User: The target is proteasome assembly chaperone 3 from a Candidatus Bathyarchaeota archaeon, or possibly one domain of it.

Target sequence: MPFGMEPKIRCETLSKQGRTFTVYLLELENAVVSFFFEEGGPKLGTLALALPKASLQPPGLGGSSILLGYKNVNITRILAEYLSSRYGKLSLTSVFLQKEADFEAERSLLELAKTLK

Starting minibinder, 68 residues: MKTSREEFFEFFRYMSEFLETFSAEELRNAIEILESIKEAVPDEDDKEMIELFIEFLEELLEEEEENA

The two are predicted to dock like this:
Amino acid sequence: MPFGMEPKIRCETLSKQGRTFTVYLLELENAVVSFFFEEGGPKLGTLALALPKASLQPPGLGGSSILLGYKNVNITRILAEYLSSRYGKLSLTSVFLQKEADFEAERSLLELAKTLK
Amino acid sequence: MKTSREEFFEFFRYMSEFLETFSAEELRNAIEILESIKEAVPDEDDKEMIELFIEFLEELLEEEEENA
């Protein structure tokens, strides 16, 4: 854990099949901000925005929007939507991986997200 | 005690410090997307958070332009 981190910042790590994934999550009053990354420390990758109660959004946009990036967009949307639903708040979710996620990597990232409370 | 704005900026800046993975044009495009989303959402708390992120991206954009 980084020295001096406050309790509202969560950090979890999951290793599977030679890949290690980490998430840092900051919970704010009106939002959650999370960075999912593979090795080498936290970095900004593909970034998605998801809003709670997707039924309140105009049709056609779904539950999330990609703001930056083009890699791993499917899992990034899924994680953003999951965290928005889980916390009932706007979610800003970043995913930075060393290489494109395969099925097992996507499953591992979801498992990792579920370890957050 | 830090405010939600200060906590957001510190956290996001720490996480974003390592790489200029995105160009100024990409940052401008993200801001345009956020402006559109902000106009469409009805919840004022959601608008406020979207605006906060726009402010952060504008600071990154200014830093990118100063270093160019």

What is the site like?

Reply: It is largely a hydrophobic surface built from the target's strands, including Y24, L26, L28, V33, F35, L47, L49, L67, L68 and L92. Target loops add more nonpolar residues, such as P42, L44 and L90, along with the polar K8, E29, N30 and K43. The starting binder is helical and has no reliable placement on the target. Every structure and binding verdict here comes from computation, not from experiment.

User: What does I50M, in the binder's third helix, do?

Reply: Predicted affinity decreases relative to the start, which remains the running best. Methionine keeps the position hydrophobic but trades a branched side chain for a flexible one. Neither version docks convincingly, so contacts cannot explain the loss.

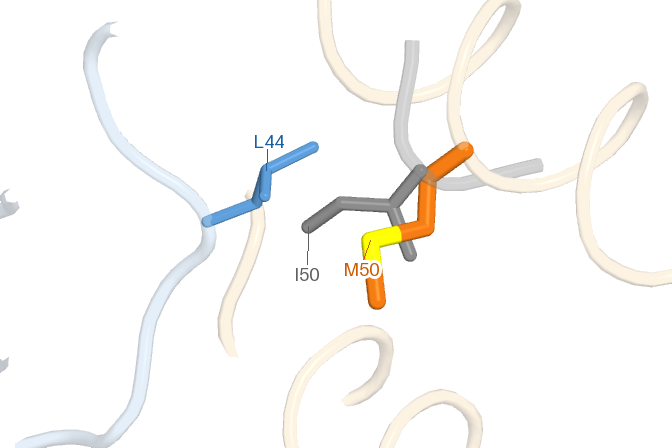
I50M near target L44, with the old binder laid onto the new pose, the old side chain in gray, the new one in orange and the target residue in blue. These views use one predicted model apiece and draw its polar contacts as dashes; a bond that most other predictions lack is treated as absent in the text.

User: And F12Y, in the first helix?

Reply: This mutant is predicted to bind worse than the start. Tyrosine adds a hydroxyl to a nonpolar ring, but the binder's placement is uncertain with either residue, so what that hydroxyl meets is unknown.

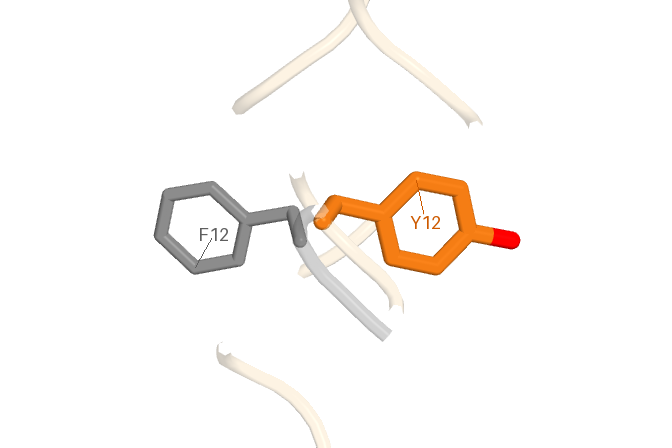
F12Y with the old binder laid onto the new pose and no target residue close enough to draw.

User: How about L34Y, in the second helix?

Reply: It lowers predicted affinity. A larger, partly polar ring replaces leucine, and there are no dependable contacts before or after to account for the result.

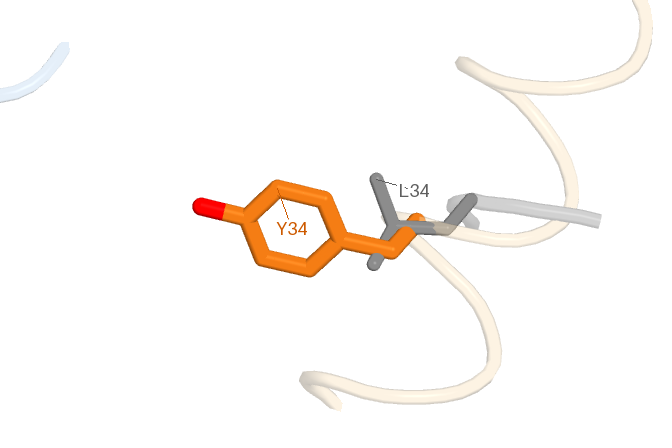
L34Y with the old binder overlaid on the new pose and no target residue near enough to show.

User: What happens with F11R, in the first helix?

Reply: Predicted binding is worse. The change swaps an aromatic ring for a long, positively charged side chain, and the binder still has no settled position on the target.

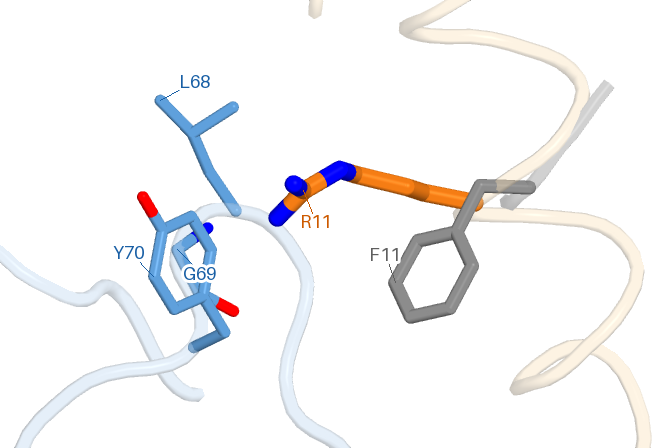
F11R with target L68, G69 and Y70, the old binder overlaid on the new pose.

User: What about M49K, in the third helix?

Reply: Predicted affinity falls. Lysine has a reach similar to methionine's but ends in a charge, which is costly to bury. That might matter at a hydrophobic site, though neither complex is reliable enough to show it.

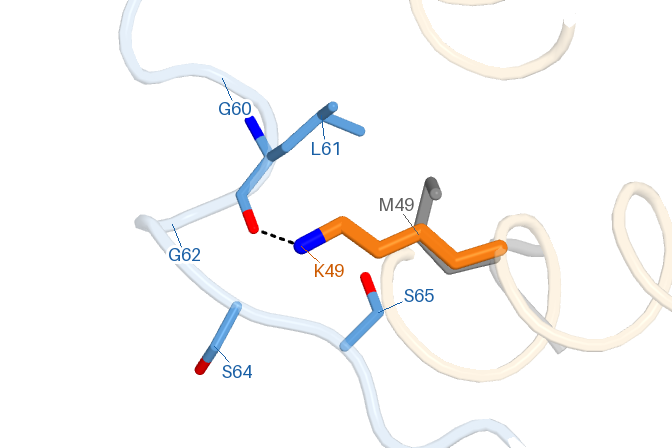
M49K with target G60, L61, G62, S64 and S65, the old binder laid onto the new pose.

User: How does M15H, in the first helix, fare?

Reply: It is predicted to bind worse than the start. A flexible, nonpolar side chain becomes a polar ring, and docking stays too uncertain to assign partners to either.

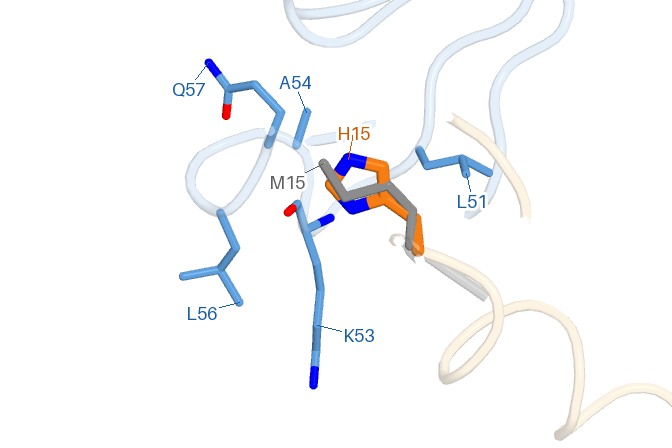
M15H with target L51, K53, A54, L56 and Q57, the old binder superimposed on the new pose.

User: And F18Y, in the loop after that helix?

Reply: The added hydroxyl comes with a decrease in predicted affinity. Neither version has a well-defined interface, so the cause is unclear.

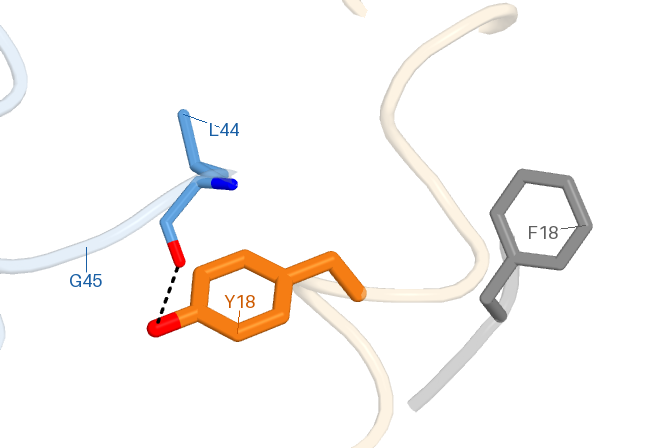
F18Y with target L44 and G45, the old binder laid onto the new pose.

User: Back in the second helix, what does L34K do?

Reply: The mutant is predicted to bind worse. Lysine puts a charge where leucine offers a nonpolar surface, but there are again no trustworthy contacts to compare.

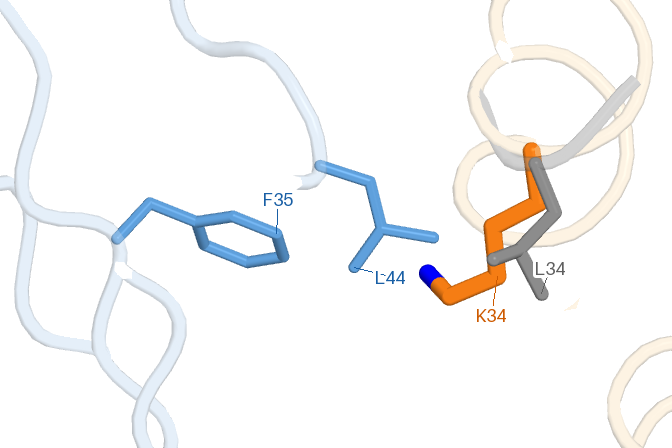
L34K with target F35 and L44, the old binder overlaid on the new pose.

User: And L34H at the same position?

Reply: Predicted affinity decreases, so the start is still the running best. Docking remains unresolved. Tyrosine, lysine and histidine all do worse here, which suggests that leucine's shape, its nonpolar character or both are useful.

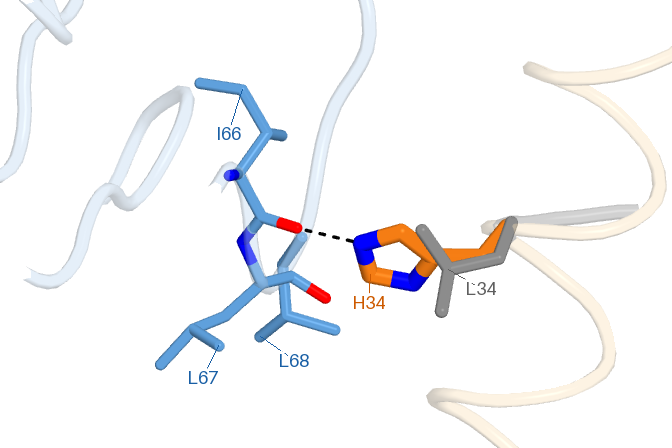
L34H with target I66, L67 and L68, the old binder superimposed on the new pose.

User: What about S4N, near the beginning of the first helix?

Reply: Predicted affinity increases, and this mutant becomes the running best. With serine the binder has no reliable placement, whereas now it settles on the target with N4 against target L28. Asparagine reaches farther than serine, and its amide can both donate and accept hydrogen bonds. That may suit this spot, where L28 adjoins the target's polar E29 and N30.

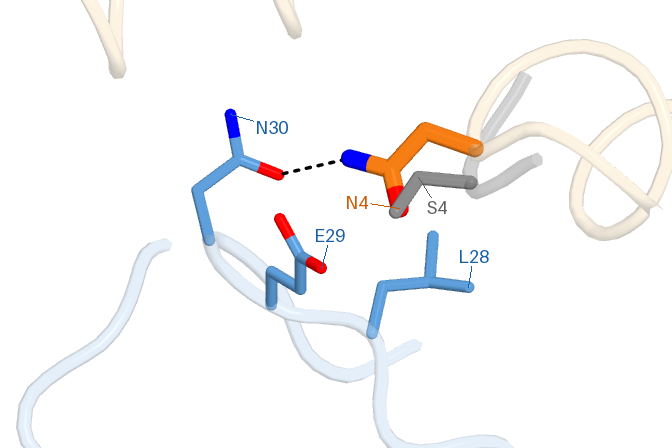
S4N with target L28, E29 and N30.

User: With S4N carried forward, what does F11L do?

Reply: It is predicted to bind far worse. In the running best, binder F11 nestles among target I9, Y24, L25, L26, V33 and F35, and with leucine the binder loses its defined placement. Leucine is still hydrophobic, so this patch probably needs the breadth of a nonpolar aromatic ring, which arginine also lacks.

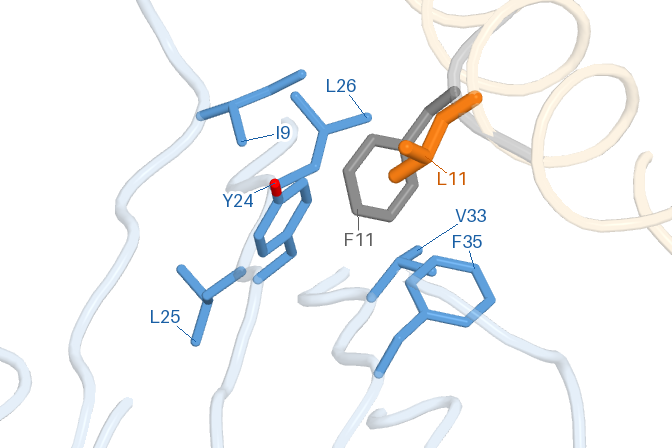
F11L with target I9, Y24, L25, L26, V33 and F35.

User: How does M15N compare with the running best?

Reply: Predicted affinity drops steeply. Binder M15 lies against target Y24, F35 and P42, while the asparagine mutant no longer docks reliably. A short, polar amide seems a poor partner for those rings, and the earlier loss with histidine also fits a preference for a long, nonpolar side chain.

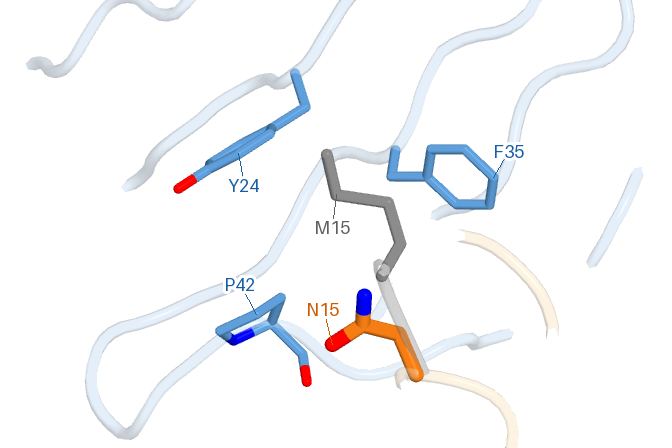
M15N with target Y24, F35 and P42.

User: What happens with L34I?

Reply: There is a large decrease in predicted affinity. Binder L34 rests on target L67, and isoleucine leaves the whole complex uncertain. The two residues are equal in size and similarly hydrophobic, but isoleucine branches closer to the backbone and is less at home in a helix. Taken with the other changes here, this suggests a need for leucine's particular shape.

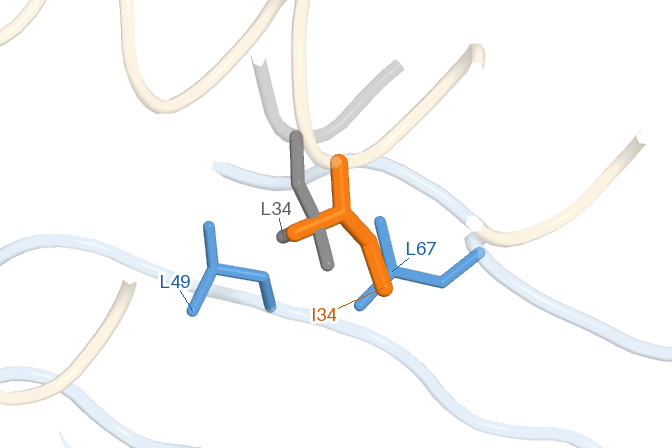
L34I with target L49 and L67, the mutant laid onto the earlier design's pose.

User: And A30K, one turn earlier in that helix?

Reply: Predicted binding is much worse. The small methyl group of binder A30 sits against target L67 and L68, and with lysine there is no dependable docking. A long, charged side chain probably finds neither room nor a polar partner beside those leucines.

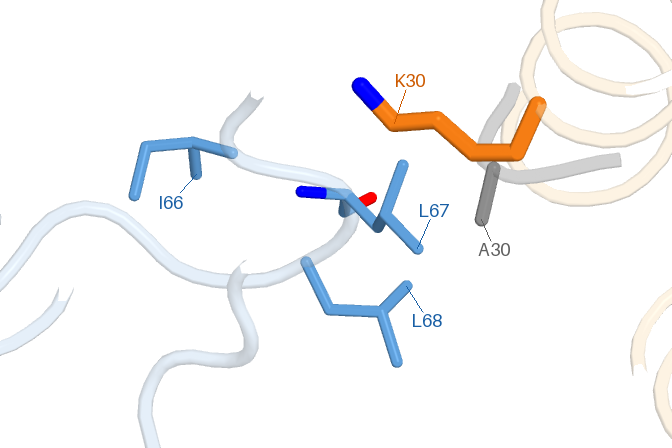
A30K with target I66, L67 and L68.

User: What does E17G do, in the loop just past the first helix?

Reply: This mutant is predicted to bind better, so the running best now carries S4N and E17G. Neither glutamate nor glycine keeps a consistent contact with the target. The gain appears next door, where binder S16 forms a backbone-to-backbone hydrogen bond with target L44. Glycine allows backbone angles that other residues disfavor, which may let the end of the helix line up with this target loop.

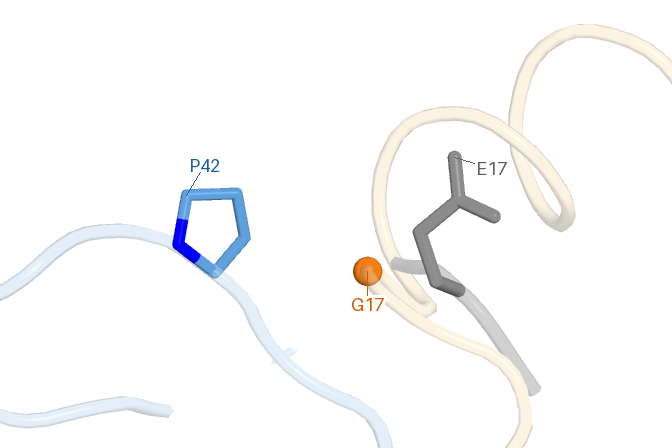
E17G with target P42.

User: How about S16L, right beside it?

Reply: Predicted affinity decreases sharply. Binder L16 makes a nonpolar contact with target L44, but the backbone hydrogen bond that S16 makes to that residue is gone. Binder M15 also loses its backbone hydrogen bond with target K43, and binder F22 comes away from target G45 and G69, although binder L19 gains contact with K43. The bulkier side chain appears to shift this whole stretch, and the new packing seems not to repay the lost backbone pairing.

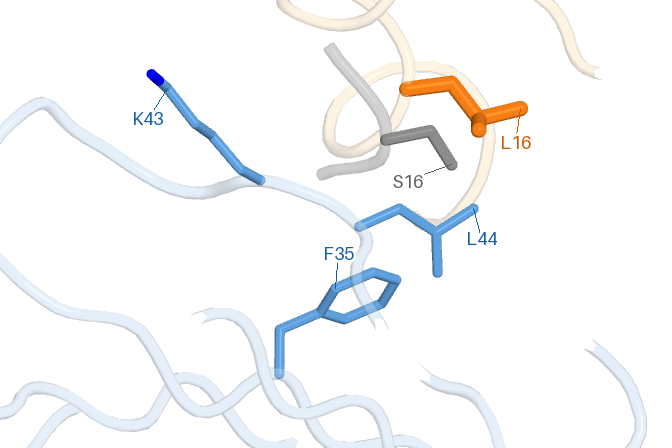
S16L with target F35, K43 and L44.

User: What about F53V, in the third helix?

Reply: Predicted affinity rises, and F53V joins S4N and E17G in the running best. Both phenylalanine and valine touch target L92, so the contacts alone do not explain the gain. A smaller hydrophobic side chain may simply let the helix sit more comfortably.

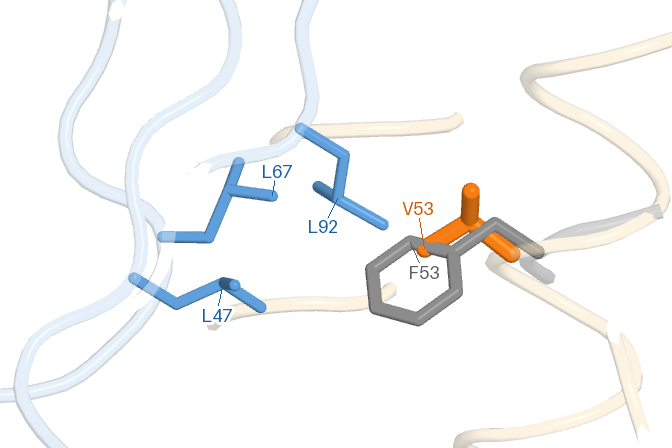
F53V with target L47, L67 and L92.

User: On that background, how does M15L fare?

Reply: It is predicted to bind worse, so methionine stays. Leucine keeps the contacts with target Y24, F35 and P42, as well as the backbone hydrogen bond with target K43, so no lost partner accounts for the result. Since histidine, asparagine and leucine all fall short, methionine may offer the best mix of nonpolar character and unbranched reach.

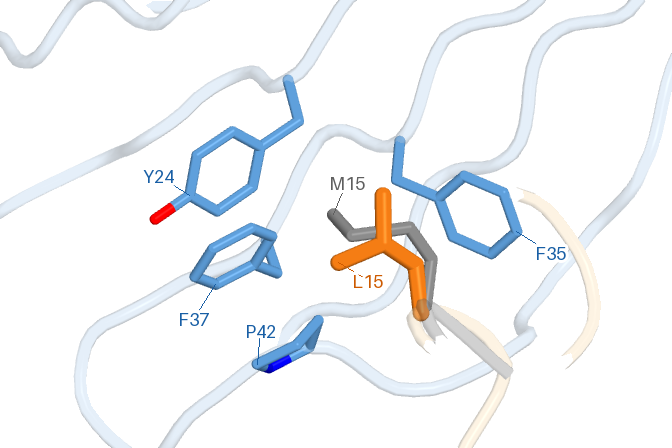
M15L with target Y24, F35, F37 and P42.

User: And L19G, in the loop after the first helix?

Reply: Predicted affinity is about the same, and the change is not kept. Binder L19 only grazes target K43, and glycine has no lasting target contact. Elsewhere, binder Y14 picks up a contact with target F3, with no net benefit. The leucine side chain seems to contribute little to the interface.

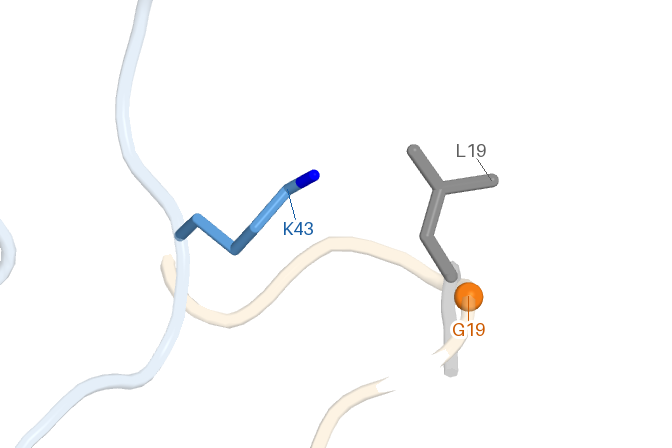
L19G with target K43.

User: Which design is best overall?

Reply: The one carrying S4N, E17G and F53V. It is predicted to bind far better than the start, and its interface is modelled with confidence.

Its sequence is: MKTNREEFFEFFRYMSGFLETFSAEELRNAIEILESIKEAVPDEDDKEMIELVIEFLEELLEEEEENA

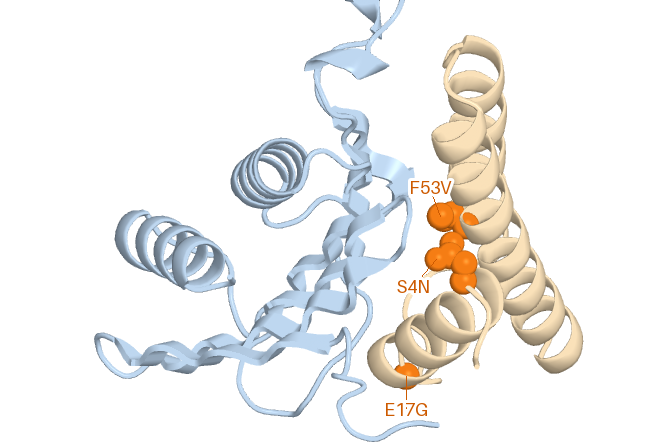
The whole final complex, with the target in pale blue, the binder in pale orange and the changes S4N, E17G and F53V as orange spheres.

User: What does this target want from a binder?

Reply: The predictions favor closely fitted hydrophobic side chains over the strands, with polar interactions at the loops. In the binder's first helix, that means an aromatic F11 for the patch around target Y24, V33 and F35, and a flexible, nonpolar M15 against target Y24, F35 and P42. In the second helix, they favor a small A30 against target L67 and L68, and specifically leucine at position 34 against L67. In the third, valine is preferred to phenylalanine at position 53, beside target L92.

Among the polar contacts, binder N4 hydrogen-bonds to target N30 and to the backbone of target E29 in the final model. The backbones of binder M15 and S16 pair with those of target K43 and L44, an arrangement favored by a small serine at 16 and glycine at 17.

Other contacts appear in that model without having been tested in a reliably docked design. Binder F8 and F12 meet target V33 and L92, binder F22 meets target L44 and L68, and binder M49 and I50 meet target L90. Binder E7 forms a salt bridge with target K8.

The predictions argue against polar or charged replacements at binder positions 11, 15 and 34, a long, charged side chain at 30, and added bulk at 16. Staying hydrophobic is not enough either: F11L, M15L and L34I all lower predicted affinity, so shape appears to matter along with chemistry.